# Mutational Analysis of a Helical Minibinder against a Secreted Caridean Protein

## The target surface and the starting binder

The surface covered by the binder is a largely hydrophobic patch on a secreted protein from Caridea, the true shrimps. It is formed by helices and the loops beside them, and its exposed side chains are mostly aliphatic or aromatic, with a few polar groups and exposed backbone positions between them. The binder is a minibinder of 63 residues that meets this patch with its second and third helices. Structures and binding effects alike are computed with a model, not measured, and whether any of these designs binds in reality is unknown.

Target sequence: MKPATLFVVFLCLMGASAQRRRTLESYFDSRKNIEKLIDCFVGVQACTAVEQKIKDQAIATMSNFGQCPVTHCKTQKEREDMQKSMQLLQTKYPDLWNRLVGALILGIDFGRK

Starting binder sequence: NKRRALEREIERLKREIDRKLEREKDPERARRIRMLKNIAMFAGKDDLELQVELLKALLEEAD

A model of the two together, with the target as the first chain:
Amino acid sequence: MKPATLFVVFLCLMGASAQRRRTLESYFDSRKNIEKLIDCFVGVQACTAVEQKIKDQAIATMSNFGQCPVTHCKTQKEREDMQKSMQLLQTKYPDLWNRLVGALILGIDFGRK
Amino acid sequence: NKRRALEREIERLKREIDRKLEREKDPERARRIRMLKNIAMFAGKDDLELQVELLKALLEEAD
């Protein structure tokens, strides 16, 4: 009875861990998800409040050499997710990465002047 | 070799940007230039040709 109870709790914990691990990678499996986010970053489309928070975190991370500062990433999970997202964007969608960085430095997508 | 030439060019560009930062009188503009320099270095950390292009673009914008 006690051993079976511990086994069930252990399986639930393992399942929750596996689910968390794959959530970020699943999001990145859809190029459309990433294109929508980049469109907001570069100003083609307005950012939702969540997207704006992610944009602010991403800029802070890039300007801090790939480490999200505590001012923008309040938990360890937020820091790890942002840092992994940067790696995934650069490796899976290098064209979208280049579009993002170019817009930030050159103002190409936002500059009227 | 090509890698060494890119590294020298990166150091030269960083020095030029730093000189502009020292002369910049507007603290908000200085903060923006420093932020963009860090972004360029991070974005091009694994692609030195990209890093050179981003630093050149930033240097032109700082004029």

On the target, the helical part of the site includes Met62, Ser63, Met86, Gln90, Trp97, Asn98, Val101 and Ile105, while Phe65, Gly66, Ile108, Asp109 and Phe110 lie in loops. In the starting model, binder residue Phe42, on helix 2, sits among target residues Met62, Phe65, Gly66 and Trp97. Its neighbour Ala43 lies against Trp97 and Val101, and Ile39 against Met62 and Ser63. The Asn38 side chain hydrogen-bonds to the backbone of Ser63. From helix 3, Leu54 reaches Val101 and Ile105, and Ala57 touches Leu106. This design is the first reference; each mutant below is compared with the reference current at that point.

## Phe42Trp

Introduced into the reference, Phe42Trp is predicted to produce no net change in binding to the target. Phe42 lies on helix 2, surrounded by target residues Met62, Phe65, Gly66 and Trp97. Trp42 keeps all of these contacts, adds Met86, and forms a side-chain hydrogen bond to the backbone of Phe65. Binder residues Arg29 and Ile33 also gain contact with Phe110, while Ala57 loses Leu106. The larger aromatic ring evidently fits, but the contacts do not explain why its additions bring no predicted benefit. The mutation is not carried forward.

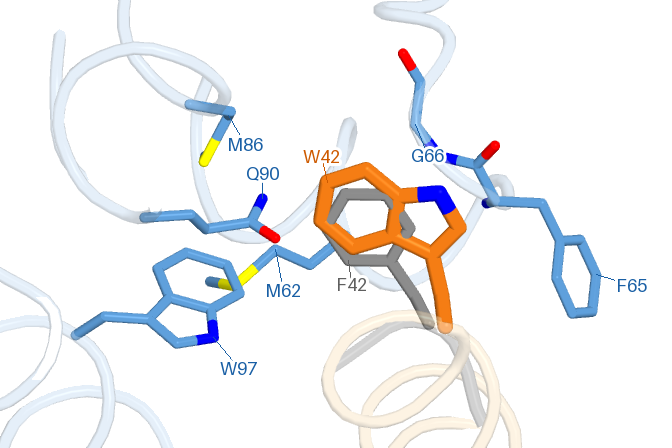
Close-up of Phe42Trp, with the old side chain in gray, the new one in orange and target residues, including Met62, Phe65, Met86 and Trp97, in blue. Dashes in these pictures mark polar contacts in a single prediction; only those that persist from model to model count as bonds in the text.

## Ile39Ser with Lys45Leu

Due to Ile39Ser and Lys45Leu, the interaction is predicted to be undermined. In the reference, Ile39 on helix 2 rests against Met62 and Ser63 of the target, whereas Lys45, in the loop after that helix, makes only marginal contact with Gln90. The model does not place the double mutant reliably, so its new contacts cannot be read. Serine is smaller and more polar than isoleucine, which probably suits the neighbourhood of Met62 less well, but the two changes are not separated. The reference keeps Ile39 and Lys45.

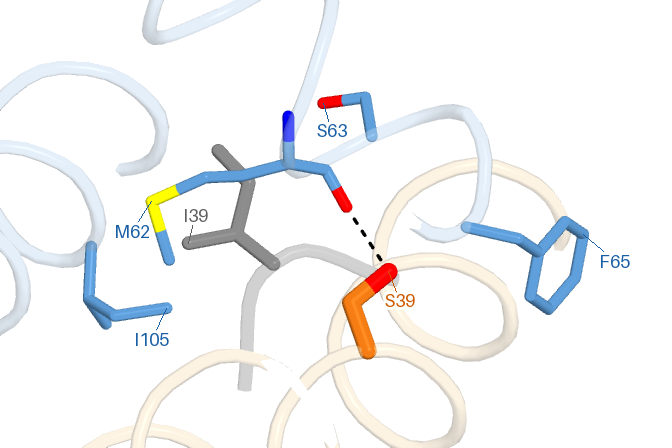
Close-up of Ile39Ser beside target residues Met62, Ser63, Phe65 and Ile105.

## Ala43Gly

Ala43Gly in the binder, when compared with the reference, produces tighter predicted binding. Ala43 sits on helix 2 with its methyl group against target residues Trp97 and Val101. Gly43 gives up that side-chain contact, and its own backbone now hydrogen-bonds to Trp97. Elsewhere, Ile39 gains contact with Ile105, while Met41 loses Phe65 and Leu54 loses Ile105. The likely reason for the gain is size: with no side chain in the way, the binder backbone can come close enough to Trp97 to bond with it. Ala43Gly enters the reference.

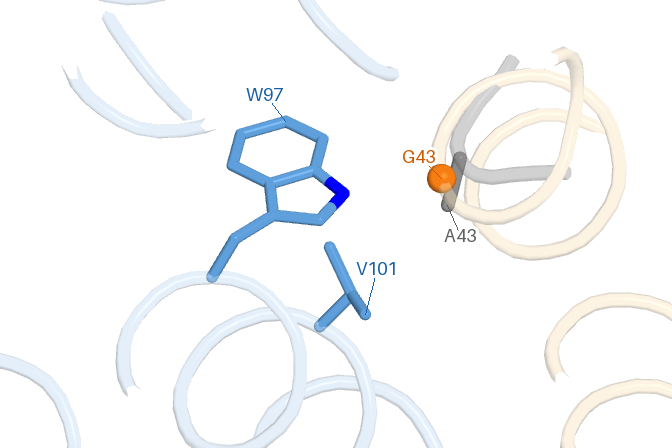
Close-up of Ala43Gly facing target residues Trp97 and Val101.

## Gly43Gln with Leu54Tyr

The Gly43Gln/Leu54Tyr variant is thought to leave this binder far less able to bind the target. Before the change, the backbone of Gly43 bonds to Trp97, and Leu54, on helix 3, lies against Val101. Neither replacement has a dependable modelled position. Glutamine places a long side chain where the reference has none, which may prevent the close backbone approach to Trp97. Tyr54 changes at the same time, however, and its own effect is hidden. Both positions revert.

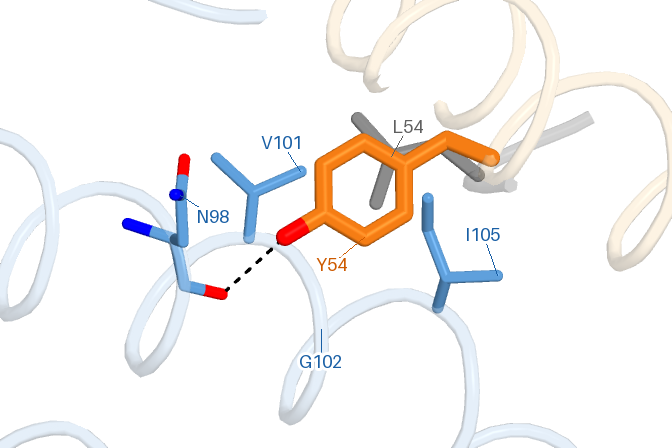
Close-up of Leu54Tyr with target residues Asn98, Val101, Gly102 and Ile105.

## Ala40Thr with Phe42Tyr, Ala57Lys and Glu61Phe

Introduced into the reference together, Ala40Thr, Phe42Tyr, Ala57Lys and Glu61Phe are predicted to produce a large loss in binding to the target. The first two lie on helix 2, where Ala40 makes slight contact with Ile105 and Phe42 occupies its site between Met62, Phe65, Gly66 and Trp97. The other two lie on helix 3, where Ala57 and Glu61 both contact Leu106. The model gives no trustworthy arrangement for the quadruple mutant. One plausible contribution is the charge that Lys57 brings close to the hydrophobic Leu106, but no single mutation can be held responsible. None is retained.

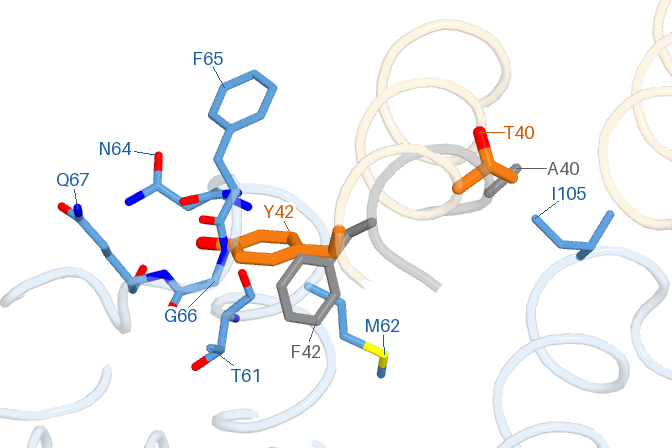
Close-up of Phe42Tyr and Ala40Thr laid onto the earlier design's pose, with target residues including Met62, Phe65, Gly66 and Ile105.

## Leu50Ala

Due to Leu50Ala, the interaction is predicted to be undermined. Leu50, on helix 3, makes contact with target residue Asn98; Ala50 has no steady contact with the target. The rest of the interface shifts as well: Arg29 and Ile33 gain Phe110, Leu36 gains Ile108, and Ala57 loses Leu106. These new contacts do not make up for the change in the prediction. Alanine's much shorter side chain probably cannot fill the space that leucine occupies. Leu50 stays in the reference.

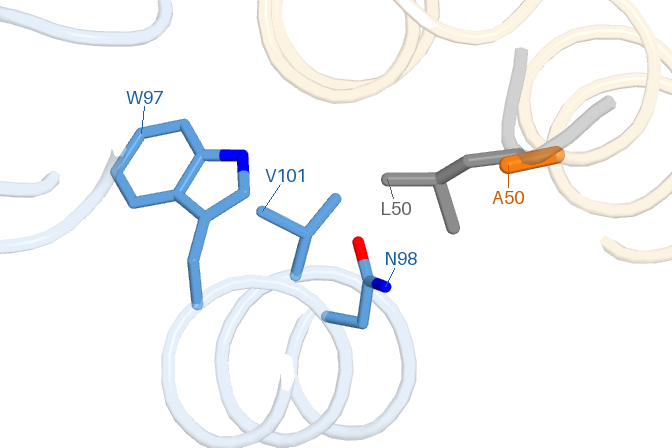
Close-up of Leu50Ala near target residues Trp97, Asn98 and Val101.

## Gly43Leu

Gly43Leu in the binder, when compared with the reference, produces much looser predicted binding. This single mutation tests the helix 2 position whose backbone bonds to Trp97. With leucine there, the model no longer settles on a reliable complex. Leucine is hydrophobic, as are Trp97 and Val101 opposite, so polarity is an unlikely cause. Bulk is the more probable one, since the side chain occupies room that glycine leaves free. Gly43 is kept.

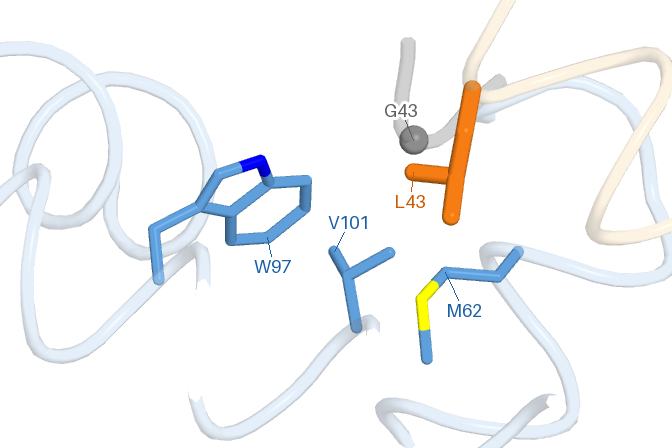
Close-up of Gly43Leu with target residues Met62, Trp97 and Val101.

## Phe42Ala

The Phe42Ala variant is thought to leave this binder far less able to bind the target. Phe42 contacts Met62, Phe65, Gly66 and Trp97 in the reference. With alanine at this helix 2 position, no dependable complex is modelled. Because the mutation stands alone, the predicted loss can be assigned to it. Alanine lacks both the size and the aromatic ring of phenylalanine, and presumably leaves the space between these target residues largely empty. The reference retains Phe42.

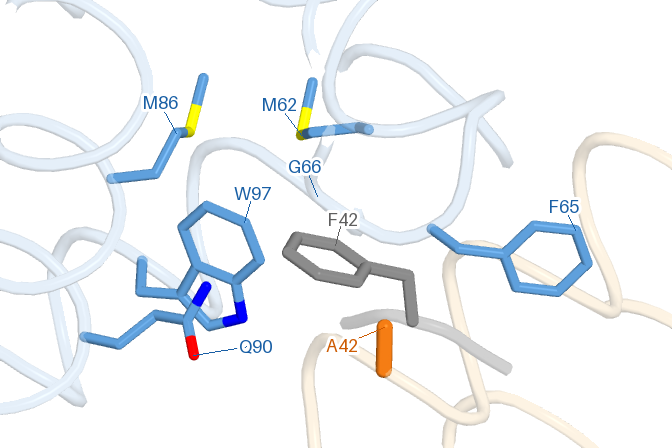
Close-up of Phe42Ala among target residues Met62, Phe65, Gly66, Met86, Gln90 and Trp97.

## Gly43Met

Introduced into the reference, Gly43Met is predicted to produce a large loss in binding to the target. The original glycine offers its backbone to Trp97; the methionine variant has no reliable modelled pose. Methionine is flexible and hydrophobic, yet this does not rescue the interaction. The probable difficulty is again the presence of a sizeable side chain at a close contact point. The glycine remains.

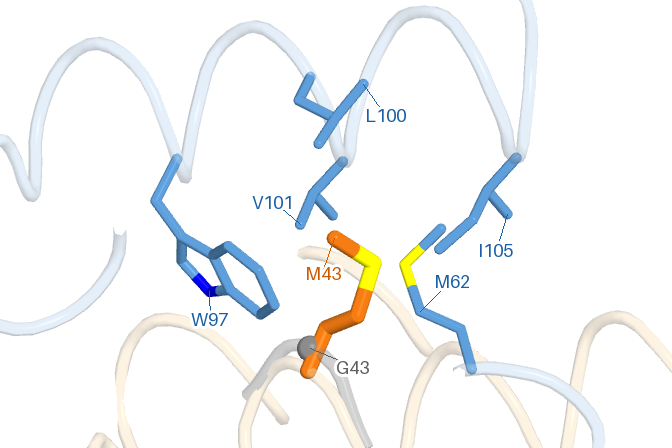
Close-up of Gly43Met with target residues Met62, Trp97, Leu100, Val101 and Ile105.

## Arg34Asp with Leu36Lys, Lys45Arg and Leu54Tyr

Due to Arg34Asp, Leu36Lys, Lys45Arg and Leu54Tyr, the interaction is predicted to be severely undermined. Arg34, on helix 2, has no steady target contact in the reference. Leu36, on the same helix, lies against Ile105, Lys45 in the loop only grazes Gln90, and Leu54 on helix 3 contacts Val101. None of the four replacements is placed with confidence. The old contacts do not show which mutation causes the loss, or whether the combination does. All four are dropped.

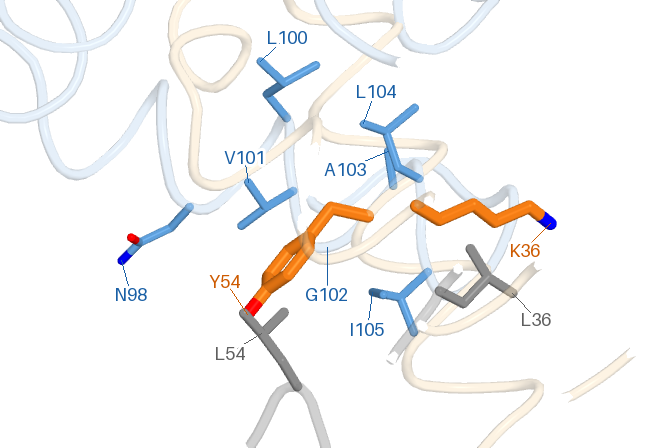
Close-up of Leu36Lys and Leu54Tyr laid onto the earlier design's pose, with target residues including Asn98, Val101, Leu104 and Ile105.

## Gly43Ser with Leu58Ile

Gly43Ser and Leu58Ile in the binder, when compared with the reference, produce much looser predicted binding. Gly43 supplies the backbone bond to Trp97, while Leu58, on helix 3, has only a faint contact with Ile105. The mutant has no trustworthy modelled pose. Serine is small, but it still adds a side chain at position 43, and even this may be too much. That inference remains tentative, because Leu58Ile also alters the shape of a hydrophobic side chain. Neither mutation is adopted.

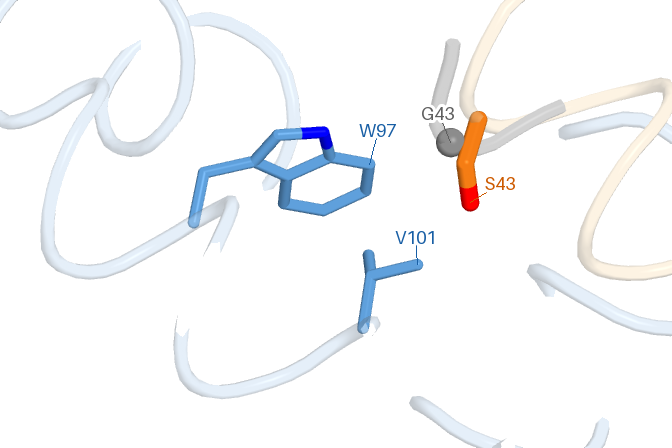
Close-up of Gly43Ser facing target residues Trp97 and Val101.

## Asn38Asp with Phe42Lys, Gly43Ser and Leu50Met

The Asn38Asp/Phe42Lys/Gly43Ser/Leu50Met variant is thought to leave this binder far less able to bind the target. Three of the four positions lie on helix 2: Asn38, whose side chain bonds to the Ser63 backbone and also touches Phe65; Phe42, in its hydrophobic surroundings; and Gly43, against Trp97. Leu50, on helix 3, contacts Asn98. No replacement has a reliable pose. Lys42 would bring a positive charge among Met62, Phe65 and Trp97, a likely handicap, though the other changes may contribute. The reference is unchanged.

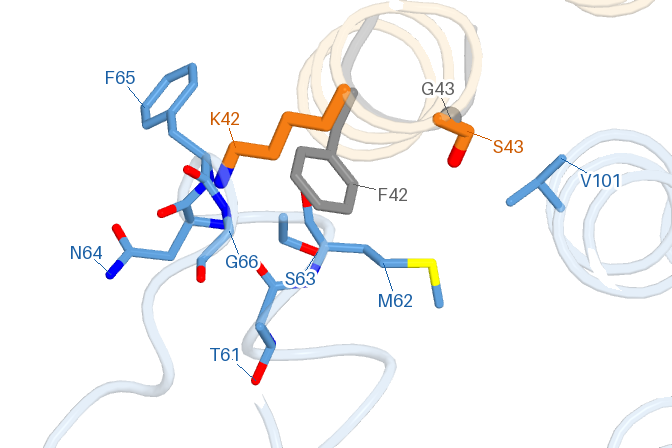
Close-up of Phe42Lys and Gly43Ser laid onto the earlier design's pose, with target residues including Met62, Ser63, Phe65 and Val101.

## Gly43Leu with Leu58Tyr

Introduced into the reference, Gly43Leu and Leu58Tyr are predicted to produce a large loss in binding to the target. Once more the backbone bond from Gly43 to Trp97 is at stake, together with the weak contact between Leu58 and Ile105. The double mutant has no dependable modelled arrangement. Gly43Leu is already predicted to be strongly harmful by itself, and its bulk probably accounts for at least part of this result. What Tyr58 contributes cannot be told. Both residues revert.

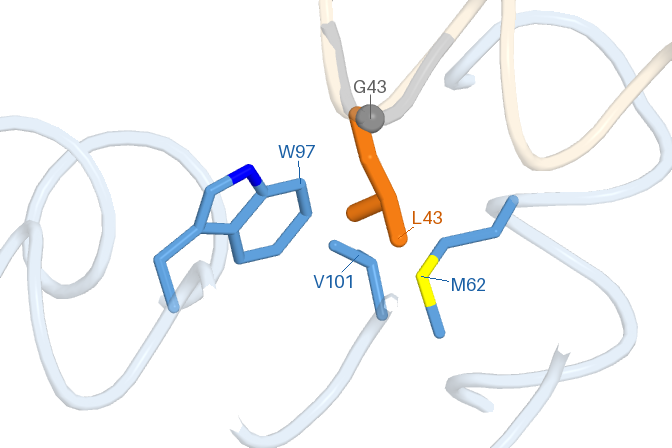
Close-up of Gly43Leu laid onto the earlier design's pose, with target residues Met62, Trp97 and Val101.

## Leu36Trp with Ile39Gln

Due to Leu36Trp and Ile39Gln, the interaction is predicted to be severely undermined. Both positions are on helix 2. Leu36 contacts target residue Ile105, and Ile39 lies against Met62 and Ile105. The model finds no reliable pose for the pair. Gln39 replaces a hydrophobic side chain with a polar one beside two hydrophobic target residues, a probable disadvantage, but the much larger Trp36 could matter equally. Leu36 and Ile39 are retained.

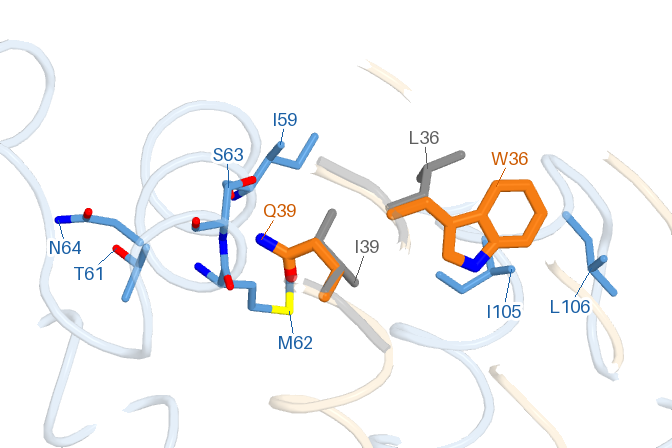
Close-up of Ile39Gln and Leu36Trp laid onto the earlier design's pose, with target residues including Met62, Ser63, Ile105 and Leu106.

## Phe42Trp with Leu54Tyr

Phe42Trp and Leu54Tyr in the binder, when compared with the reference, produce much tighter predicted binding. Trp42 retains Met62, Phe65, Gly66 and Trp97, adds Met86, and hydrogen-bonds through its side chain to the Phe65 backbone. On helix 3, Leu54 contacts only Val101, whereas Tyr54 reaches Val101, Gly102 and Ile105, and its side chain bonds to the backbone of Asn98. Arg29 also gains Phe110 and Lys45 a hydrogen bond to Gln90, while Ala57 loses Leu106.

Both new side chains combine an aromatic surface with a polar group, which probably suits a hydrophobic site with accessible backbone. Phe42Trp alone is predicted to be neutral, but that test was made with Ala43 in place, so the gain cannot be assigned to Tyr54 alone. Both mutations enter the reference.

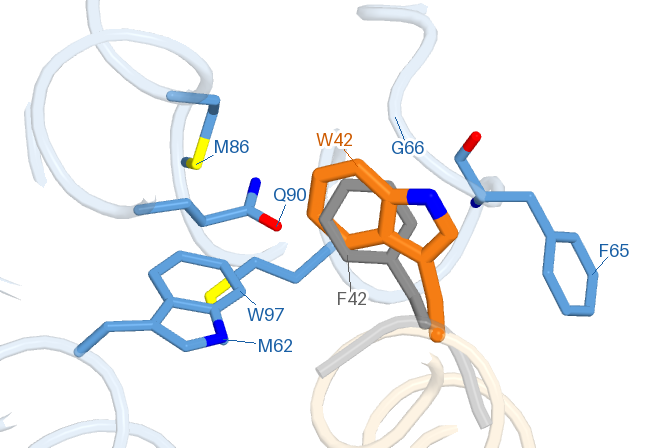
Close-up of Phe42Trp among target residues Met62, Phe65, Gly66, Met86, Gln90 and Trp97.

## Asn1Ser with Leu36Lys, Gly44Ser and Ala57Ile

The Asn1Ser/Leu36Lys/Gly44Ser/Ala57Ile variant is thought to leave this binder better able to bind the target. Leu36 makes only light contact with Leu104, Ile105 and Ile108; Lys36 lies against Ile105 and Ile108, and its side chain hydrogen-bonds to the Ile105 backbone. On helix 3, Ala57 scarcely meets Leu106, while the larger Ile57 makes firm contact. Positions 1 and 44 have no steady target contact before or after. Leu58 gains Ile105, but Arg29 loses Phe110, Leu50 loses Asn98, and Tyr54 loses its bond to Asn98.

Lysine's long aliphatic chain and polar end probably allow it to serve both the hydrophobic surface and the backbone. The four changes are not separated, so their shares of the gain are unknown. All four are carried forward.

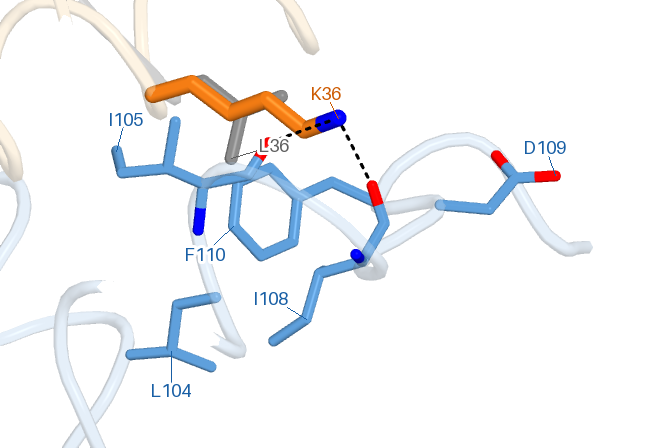
Close-up of Leu36Lys with target residues Leu104, Ile105, Ile108, Asp109 and Phe110.

## The final design

The last mutant is the best design overall, with predicted binding far stronger than that of the starting binder. It combines Ala43Gly, Phe42Trp, Leu54Tyr, Asn1Ser, Leu36Lys, Gly44Ser and Ala57Ile.

Final binder sequence: SKRRALEREIERLKREIDRKLEREKDPERARRIRMKKNIAMWGSKDDLELQVEYLKILLEEAD

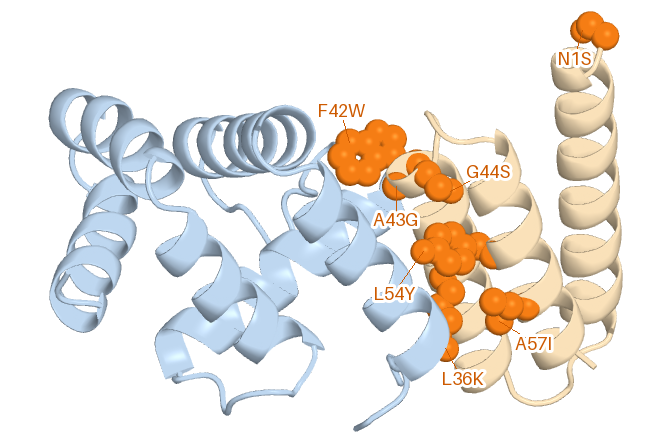
The whole final complex, with the target in pale blue, the binder in pale orange and the side chains that differ from the start as orange spheres.

## What this target wants from a binder

The predictions favor a helix 2 centred on positions 42 and 43. Position 42 needs a large aromatic side chain for the site formed by Met62, Phe65, Gly66, Met86 and Trp97. Tryptophan is in the final design, and alanine alone is predicted to be very damaging; tyrosine and lysine appear only in losing combinations. Position 43 favors glycine, whose backbone meets Trp97. Leucine and methionine each fail alone in the predictions, while glutamine and serine fail only alongside other changes.

Around this centre, Ile39 supplies a hydrophobic side chain to Met62 and Ile105, and polar replacements there are best avoided, although both were tested in pairs. Asn38 bonds to the Ser63 backbone, and Arg32 forms a salt bridge with Asp109 in the final model. Lysine at position 36 appears in both a losing and a winning set, so its value seems to depend on context.

On helix 3, tyrosine at position 54 covers Val101, Gly102 and Ile105, but it too appears in losing sets and is favored only in the company of Trp42 and Gly43. An aliphatic residue at 57 suits Leu106 better than a charged one appears to, with the same caution about combined changes. Leu50 is worth keeping, since alanine alone weakens the predicted binding, even though its contact with Asn98 is absent from the final model. Overall, the predictions favor broad aromatic and aliphatic cover, side chains with polar groups where target backbone is accessible, and no side chain at all where the binder passes closest to Trp97.